# Side-chain choices for a minibinder against a lytic transglycosylase

The site posed a problem of mixed chemistry: a binder had to cover aromatic and aliphatic side chains scattered among charged groups and exposed loop backbone. The target was a lytic transglycosylase domain-containing protein from Myxococcia, possibly a single domain of it. All structures and binding outcomes were computed from models of the complex, not measured.

Target sequence: MDAEAVGRIVGEWNPSLSSVERDRIGAAVMRCQAQHALDPTLVTAMIWVESRGRPWARSPKGALGLMQVMPYMAEPFGLPGNFTTIESNVEAGCRILSDNIERLGEADGISAYFWGSNIRSAGYRNKVEAARERVRRELRS

Starting minibinder: MSEEEEVSEMTLTDIKFQLKFIEFLIERFGFKPSDEEKKDLKEVEKLLKNGNKPSPELIKKLNKIFMKLIKEQHKKLKKKDDDDDDDDKYYK

Predicted complex (target, then binder):
């Protein structure tokens, strides 16, 4: 899976993305692999689950962007002060996810992205795994 | 990437959406910008409406407003966690 494939897949999910935005997202996902050893299929799936590929998504509780990063995560993870751009938002989400996985293993690390310290169901993880399987199917087509 | 590099590389679209995030945070969390902050936000909005990129200095002021707002949001969410049970943890 490469940056072009990521950009194509997210562009199918969100047709309002420009070609430049698709390229920026693809590059950001591949930087997560290079810098955090995160599987691009996982990060792409997380983008779907969190924002449906909408770089400017906002939740009622104030989560922002493609990876739905809560601003209060900025200090503990040393996040860039401008984590609202495509690149910085994806990087922020990848730092959080990578730290979760390192501490808890992949399955619980994914769950903790939603639940934090108190994982109460597999529901979020199951959504991510379903999206991940869809990403794999899109790569084969 | 340094702050100066981020500011210089922000596209019009990036700046437009940062303004929208600022407006969202103001409305959602009841932040009241100072008169100077209001002036800066209006100037950014005016420039974007005309298709003009704000100066690097004005973009830095926009980013400072954003950083102030996320600190205020953090304080409100931290206080809410102290007062509430686990409901807020369902929505990362």
């Amino acid at each position: 899976m490469d940056a072009e494939a990521v950009g194509r897949i997210v562009g199918e999910w969100n047709p309002s993305l420009s070609s430049v935005e698709r390229d920026r997202i693809g590059a950001a996902v591949m930087r997560c692999q290079a810098q955090h050893a995160l599987d691009p299929t996982l990060v792409t799936a997380m983008i779907w689950v969190e924002s449906r590929g909408r770089p400017w998504a906002r939740s009622p509780k104030g989560a922002l962007g493609l990876m739905q990063v809560m601003p209060y995560m900025a200090e503990p993870f040393g996040l860039p002060g401008n984590f609202t751009t495509i690149e910085s938002n994806v990087e922020a989400g990848c730092r959080i996810l990578s730290d979760n996985i390192e501490r808890l293993g992949e399955a619980d690390g994914i769950s903790a992205y939603f639940w934090g310290s108190n994982i109460r169901s597999a529901g979020y993880r199951n959504k991510v795994e379903a999206a991940r399987e869809r990403v794999r199917r899109e790569l084969r087509s | 990437m340094s702050e100066e590099e981020e500011v210089s590389e922000m596209t019009l679209t990036d700046i437009k959406f940062q303004l929208k995030f600022i407006e969202f945070l103001i409305e959602r969390f009841g932040f009241k910008p100072s008169d100077e902050e209001k002036k800066d936000l209006k100037e950014v909005e005016k420039l974007l409406k005309n298709g003009n990129k704000p100066s690097p200095e004005l973009i830095k002021k926009l980013n400072k407003i954003f950083m102030k707002l996320i600190k205020e949001q953090h304080k409100k969410l931290k206080k809410k966690d102290d007062d509430d049970d686990d409901d807020d943890k369902y929505y990362k």

Each candidate carried substitutions in the template, the best binder so far, which was initially this starting sequence.

## 1. Position 86

The substitution p.Asp86Thr changed a binder loop residue that grazed target Arg120. The modelled complex seemed about as tightly bound, and the template stayed. Thr86 found no steady partner, suggesting that this position contributed little.

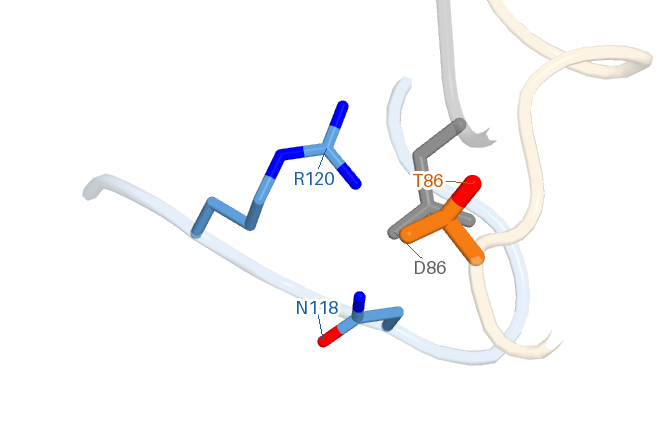
Position 86 with p.Asp86Thr near target Asn118 and Arg120, showing the old side chain in gray, the new in orange and target residues in blue. Only one of the repeated predictions is pictured each time, with dashes for its possible hydrogen bonds; the description keeps to bonds found in a majority of the models.

## 2. Positions 10, 17, 29 and 77

This candidate combined p.Met10Trp, p.Phe17Lys, p.Phe29Asn and p.Leu77Ile. Binder Met10 had brushed target Asn82, while Phe17, Phe29 and Leu77 had rested on target Trp56, Gly62 and Tyr72, respectively. Predicted binding was weaker than the template's. No reliable pose emerged; making two aromatic positions polar may have hurt, but no substitution was isolated.

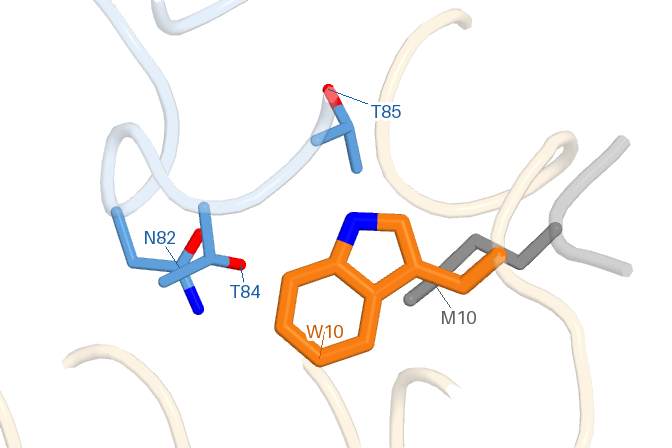
The p.Met10Trp substitution beside target Asn82, Thr84 and Thr85.

## 3. Position 70

In the binder's fourth helix, p.Ile70Lys replaced a side chain lying against target Pro71 and Phe83. The variant's predicted grip was looser. It could not be placed with confidence, plausibly because this nonpolar patch offered nothing to compensate a buried charge.

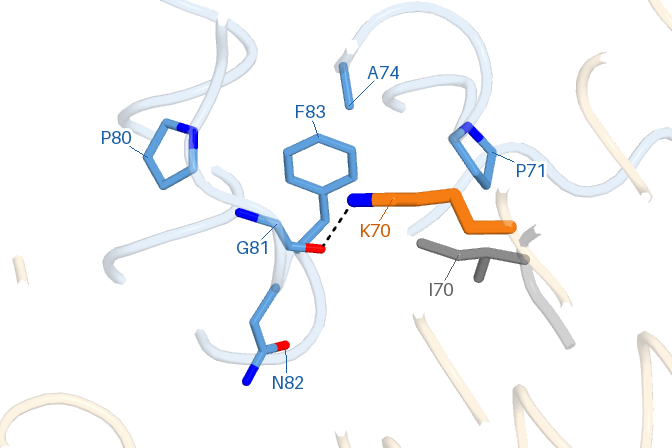
The p.Ile70Lys substitution near target Pro71, Ala74 and Phe83.

## 4. Positions 20, 89 and 91

Here p.Lys20Leu accompanied p.Lys89Pro and p.Tyr91Ala. Binder Lys20 had skimmed target Arg58, Lys89 had grazed target Phe114 and Trp115, and Tyr91 had leaned on target Lys61. The modelled complex seemed more tightly bound, and this became the template.

Leu20 lay against target Trp56 and Arg58, Pro89 met target Tyr72 through packing and a backbone hydrogen bond, and Ala91 lightly touched target Phe114 to Gly116. Removing a positive charge beside arginine and stiffening the tail could both have helped, though their effects were inseparable.

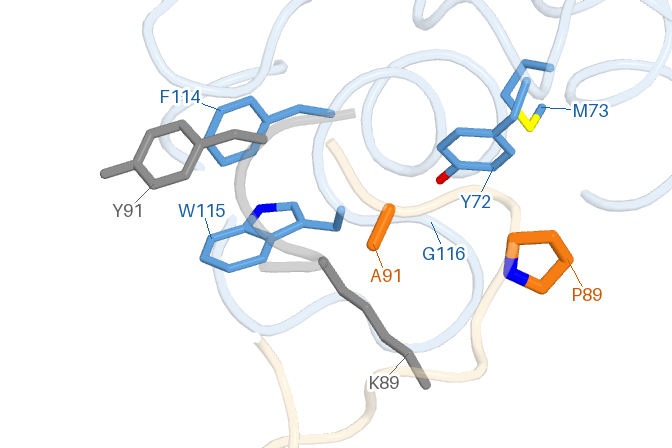
The p.Tyr91Ala and p.Lys89Pro substitutions near target Tyr72, Phe114 and Trp115, with the old binder overlaid on the new pose.

## 5. Position 92

The substitution p.Lys92Gln altered the binder's terminal residue. In the template, this lysine formed a salt bridge with target Glu50, hydrogen-bonded to the backbone of target Met67, Gln68 and Phe114, and lay against target Tyr113. Against the template, binding was predicted to be weaker. Gln92 held no steady contact and the pose shifted, probably because a shorter, neutral amide could not replace the charged anchor.

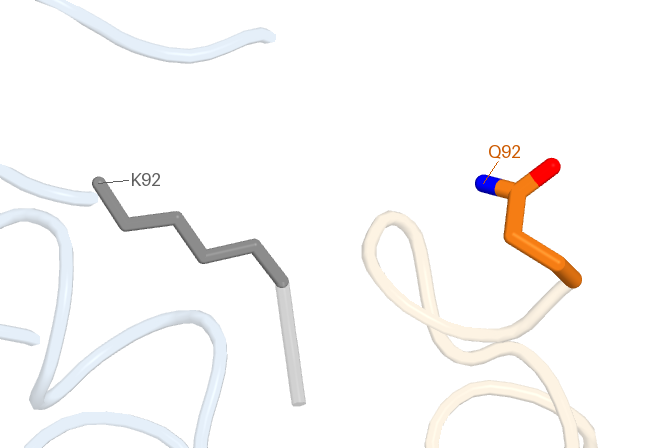
The p.Lys92Gln substitution with the old binder overlaid on the new pose and no target residue close enough to draw.

## 6. Position 71

In the fourth helix, p.Lys71Ile replaced a lysine that only just reached target Glu75. The computed grip was looser than before, and no dependable pose was found. So faint a contact did not explain the result, although lost charge attraction may have contributed.

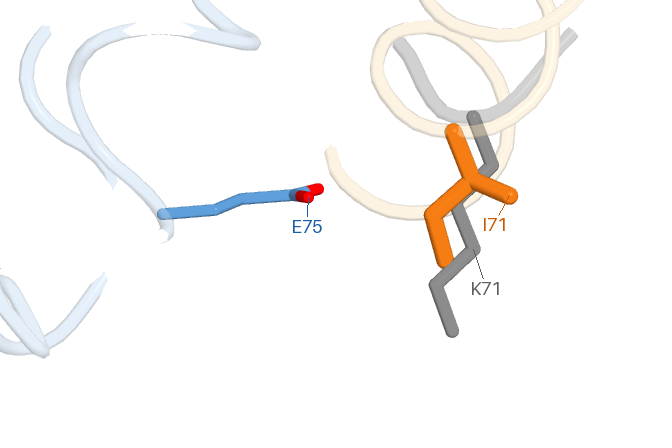
The p.Lys71Ile substitution beside target Glu75.

## 7. Position 17

In the second helix, p.Phe17Ile changed a ring resting on target Pro55 and Trp56. The modelled complex seemed far more tightly bound, and the candidate became the template. Ile17 kept both partners, while binder Gln18 gained a hydrogen bond to target Thr84. A smaller hydrophobic side chain may have let the helix settle more closely.

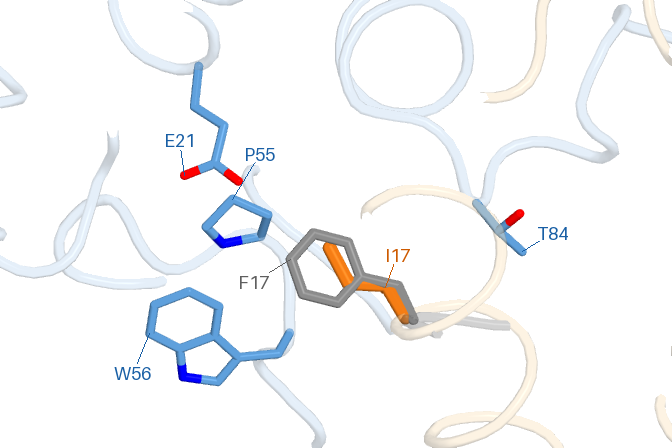
The p.Phe17Ile substitution near target Glu21, Pro55, Trp56 and Thr84.

## 8. Position 73

The substitution p.Gln73His changed a fourth-helix residue lying on target Pro71. Predicted binding was roughly equivalent, so the template was retained. His73 kept that contact and hydrogen-bonded to the backbone of target Lys61. The bond brought no evident net gain, perhaps because it merely replaced one to water.

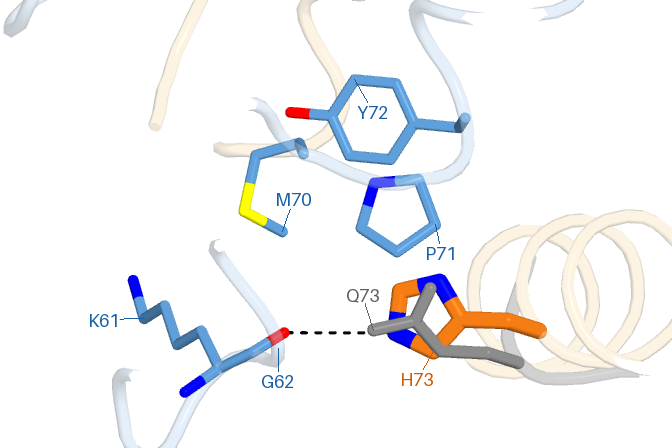
The p.Gln73His substitution near target Lys61, Pro71 and Tyr72.

## 9. Position 21

With p.Phe21Leu, the substitution fell on a second-helix ring nestled among target Trp56, Arg58, Leu64 and Thr84. The variant's predicted grip was much looser. Leu21 kept Arg58 and Thr84 but lost Trp56 and Leu64. Hydrophobicity alone appeared insufficient; the pocket probably needed the reach and flat shape of the phenyl ring.

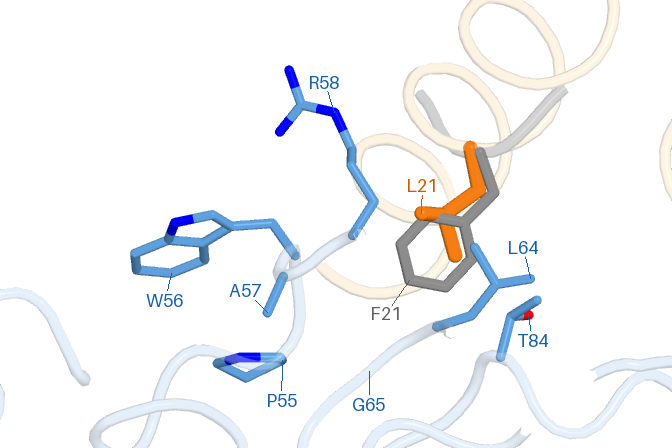
The p.Phe21Leu substitution among target Trp56, Arg58, Leu64 and Thr84.

## 10. Position 92

The substitution p.Lys92Trp replaced the binder lysine that paired with target Glu50 and lay along target Tyr113. The modelled complex seemed more loosely bound. Like glutamine, tryptophan made no lasting contact, suggesting that aromatic bulk could not stand in for a slender, positively charged side chain.

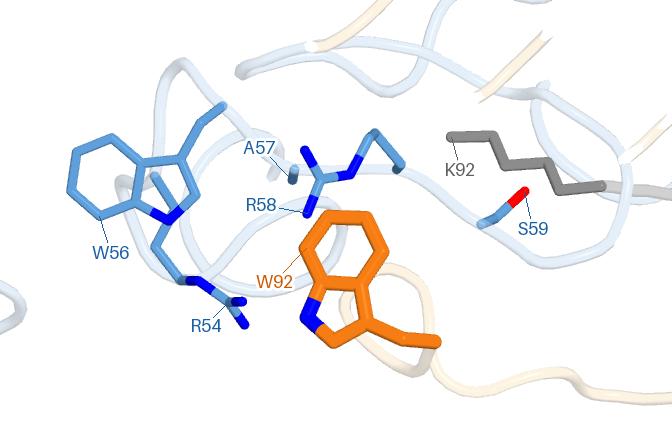
The p.Lys92Trp substitution near target Arg54, Trp56 and Arg58, with the old binder overlaid on the new pose.

## 11. Positions 20, 66 and 73

This candidate joined p.Leu20Val, p.Phe66Leu and p.Gln73Met. Binder Leu20 had been lightly touching target Trp56 and Arg58, Phe66 had covered target Leu64 and Asn82 to Thr84, and Gln73 had met target Pro71. Predicted binding was much weaker than the template's.

Val20 lay on Arg58 and Met73 on Pro71, but Leu66 lost Leu64 and Phe83. That missing hydrophobic coverage was the likeliest cause, though it was not tested alone.

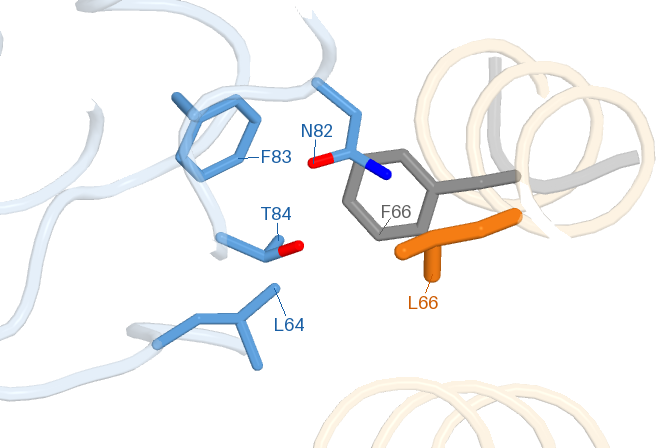
The p.Phe66Leu substitution beside target Leu64, Asn82, Phe83 and Thr84.

## 12. Positions 6, 28, 29 and 74

The substitutions were p.Glu6Val, p.Arg28Met, p.Phe29Thr and p.His74Leu. Binder Glu6 had lain on target Pro80 and hydrogen-bonded to the target backbone at Gly81, as Arg28 had at Pro60. Binder Phe29 and His74 had touched target Gly62 and Tyr72, respectively. The computed grip was neither clearly tighter nor looser, and the template stayed.

Both hydrogen bonds disappeared and Thr29 disengaged, while Val6 kept Pro80, Leu74 kept Tyr72, and Met28 settled on target Lys61 and Gly62. These positions seemed tolerant, unless gains and losses cancelled.

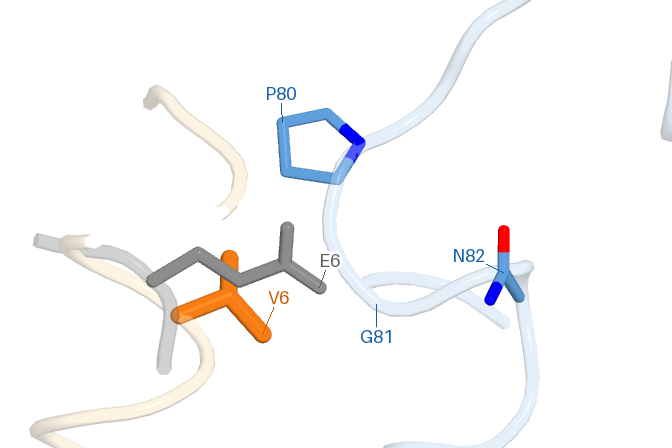
The p.Glu6Val substitution near target Pro80, Gly81 and Asn82.

## 13. Positions 3, 6, 70 and 73

This candidate combined p.Glu3Asp, p.Glu6Ile, p.Ile70Val and p.Gln73His. Binder Glu3 had lacked a steady partner, and Glu6 had engaged target Pro80 and Gly81. Binder Ile70 had touched target Pro71, Glu75 and Phe83, and Gln73 had shared Pro71. The modelled complex seemed more tightly bound, making this the template.

Asp3 took over hydrogen bonding to the Gly81 backbone, and Ile6 lay on Pro80 and target Asn82. Val70 kept Pro71 and Phe83, while His73 bonded to the backbone of target Lys61. Since His73 alone had changed little, the gain probably involved the other substitutions or their combination.

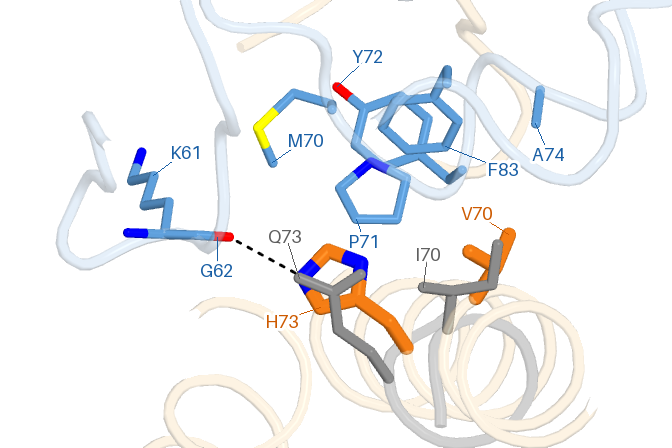
The p.Gln73His and p.Ile70Val substitutions near target Lys61, Pro71 and Phe83.

## 14. Position 77

The substitution p.Leu77Val shortened a fourth-helix side chain resting on target Tyr72. Predicted binding was about equivalent, leaving the template in place. Val77 still reached Tyr72, and binder His73 now touched it too, so the smaller hydrophobic group apparently sufficed.

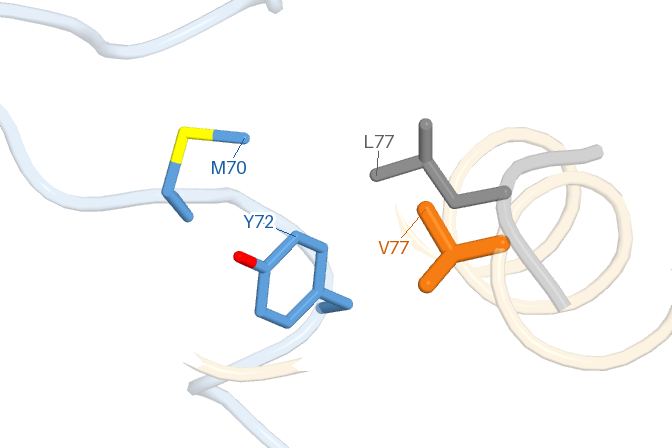
The p.Leu77Val substitution beside target Met70 and Tyr72.

## 15. Positions 10, 21, 74 and 92

Here p.Met10Phe, p.Phe21Tyr, p.His74Tyr and p.Lys92Leu came together. Binder Met10 had touched target Thr85, Phe21 had filled the pocket by target Trp56, His74 had met target Tyr72, and Lys92 had paired with target Glu50. The variant's predicted grip was far looser.

The pose shifted, and Tyr21 left Trp56 and Thr84 while hydrogen-bonding to the backbone of target Gly62. Phe10 only brushed the target, Tyr74 kept Tyr72, and Leu92 had no steady partner. Disturbing both the pocket and the salt bridge probably mattered, although the blame could not be divided.

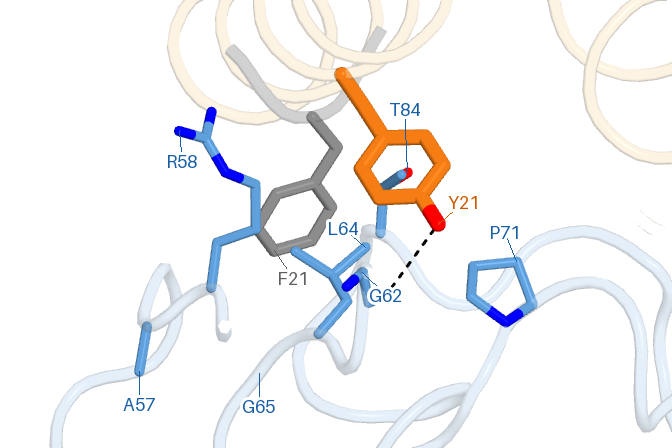
The p.Phe21Tyr substitution among target Arg58, Gly62, Leu64 and Pro71.

## 16. Positions 3, 70, 89 and 91

The substitutions p.Asp3Glu, p.Val70Ile, p.Pro89Lys and p.Ala91Tyr restored starting residues. Binder Asp3 had bonded to target Gly81, Val70 had covered target Pro71 and Phe83, Pro89 had held no steady contact, and Ala91 had grazed target Phe114. The modelled complex seemed more loosely bound.

Glu3 lost the hydrogen bond, Ile70 kept the same partners, and Lys89 skimmed target Tyr72. Tyr91 lay across target Phe114 to Gly116, but this added contact did not rescue the set. The lost bond or a more flexible tail may have been responsible.

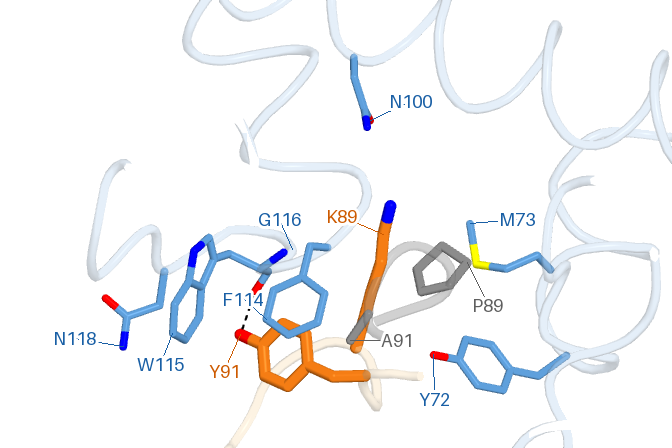
The p.Ala91Tyr and p.Pro89Lys substitutions near target Tyr72, Phe114 and Trp115, with the old binder overlaid on the new pose.

## What the predictions favored

Candidate 13 was the best design, carrying forward the substitutions of candidates 4 and 7. Its interface was modelled with confidence, and its predicted binding was far stronger than that of the starting binder.

Final sequence: MSDEEIVSEMTLTDIKIQLLFIEFLIERFGFKPSDEEKKDLKEVEKLLKNGNKPSPELIKKLNKIFMKLVKEHHKKLKKKDDDDDDDDPYAK

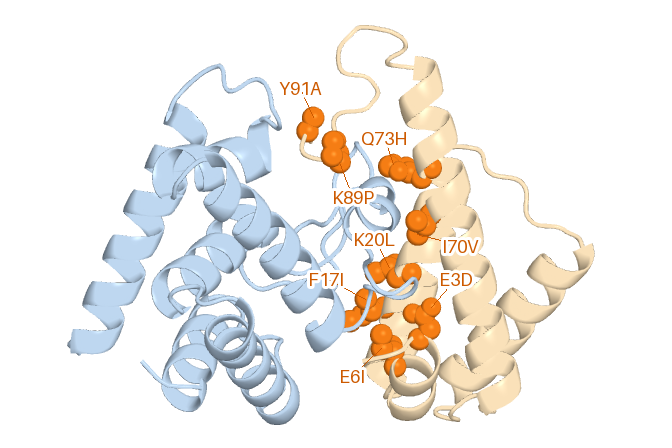
The final complex, with the target in pale blue, the binder in pale orange and side chains that differ from the start as orange spheres.

The predictions favored a close-fitting hydrophobic core: binder Phe21 among target Trp56, Arg58, Leu64 and Thr84, the compact Ile17 against target Pro55 and Trp56, and valine or isoleucine at binder position 70 over target Pro71 and Phe83. Binder Phe66 on target Leu64 and Phe83 also appeared worth keeping, on less direct evidence. Beyond this core, the models favored a positively charged Lys92 reaching target Glu50.

Binder Asp3, Ile6, Leu20, Pro89 and Ala91 were supported only in combination, while positions 73, 77 and 86 tolerated the single substitutions tried. The predictions argued against shrinking binder Phe21, putting lysine at position 70, replacing Lys71 with isoleucine, or giving up the charge of Lys92.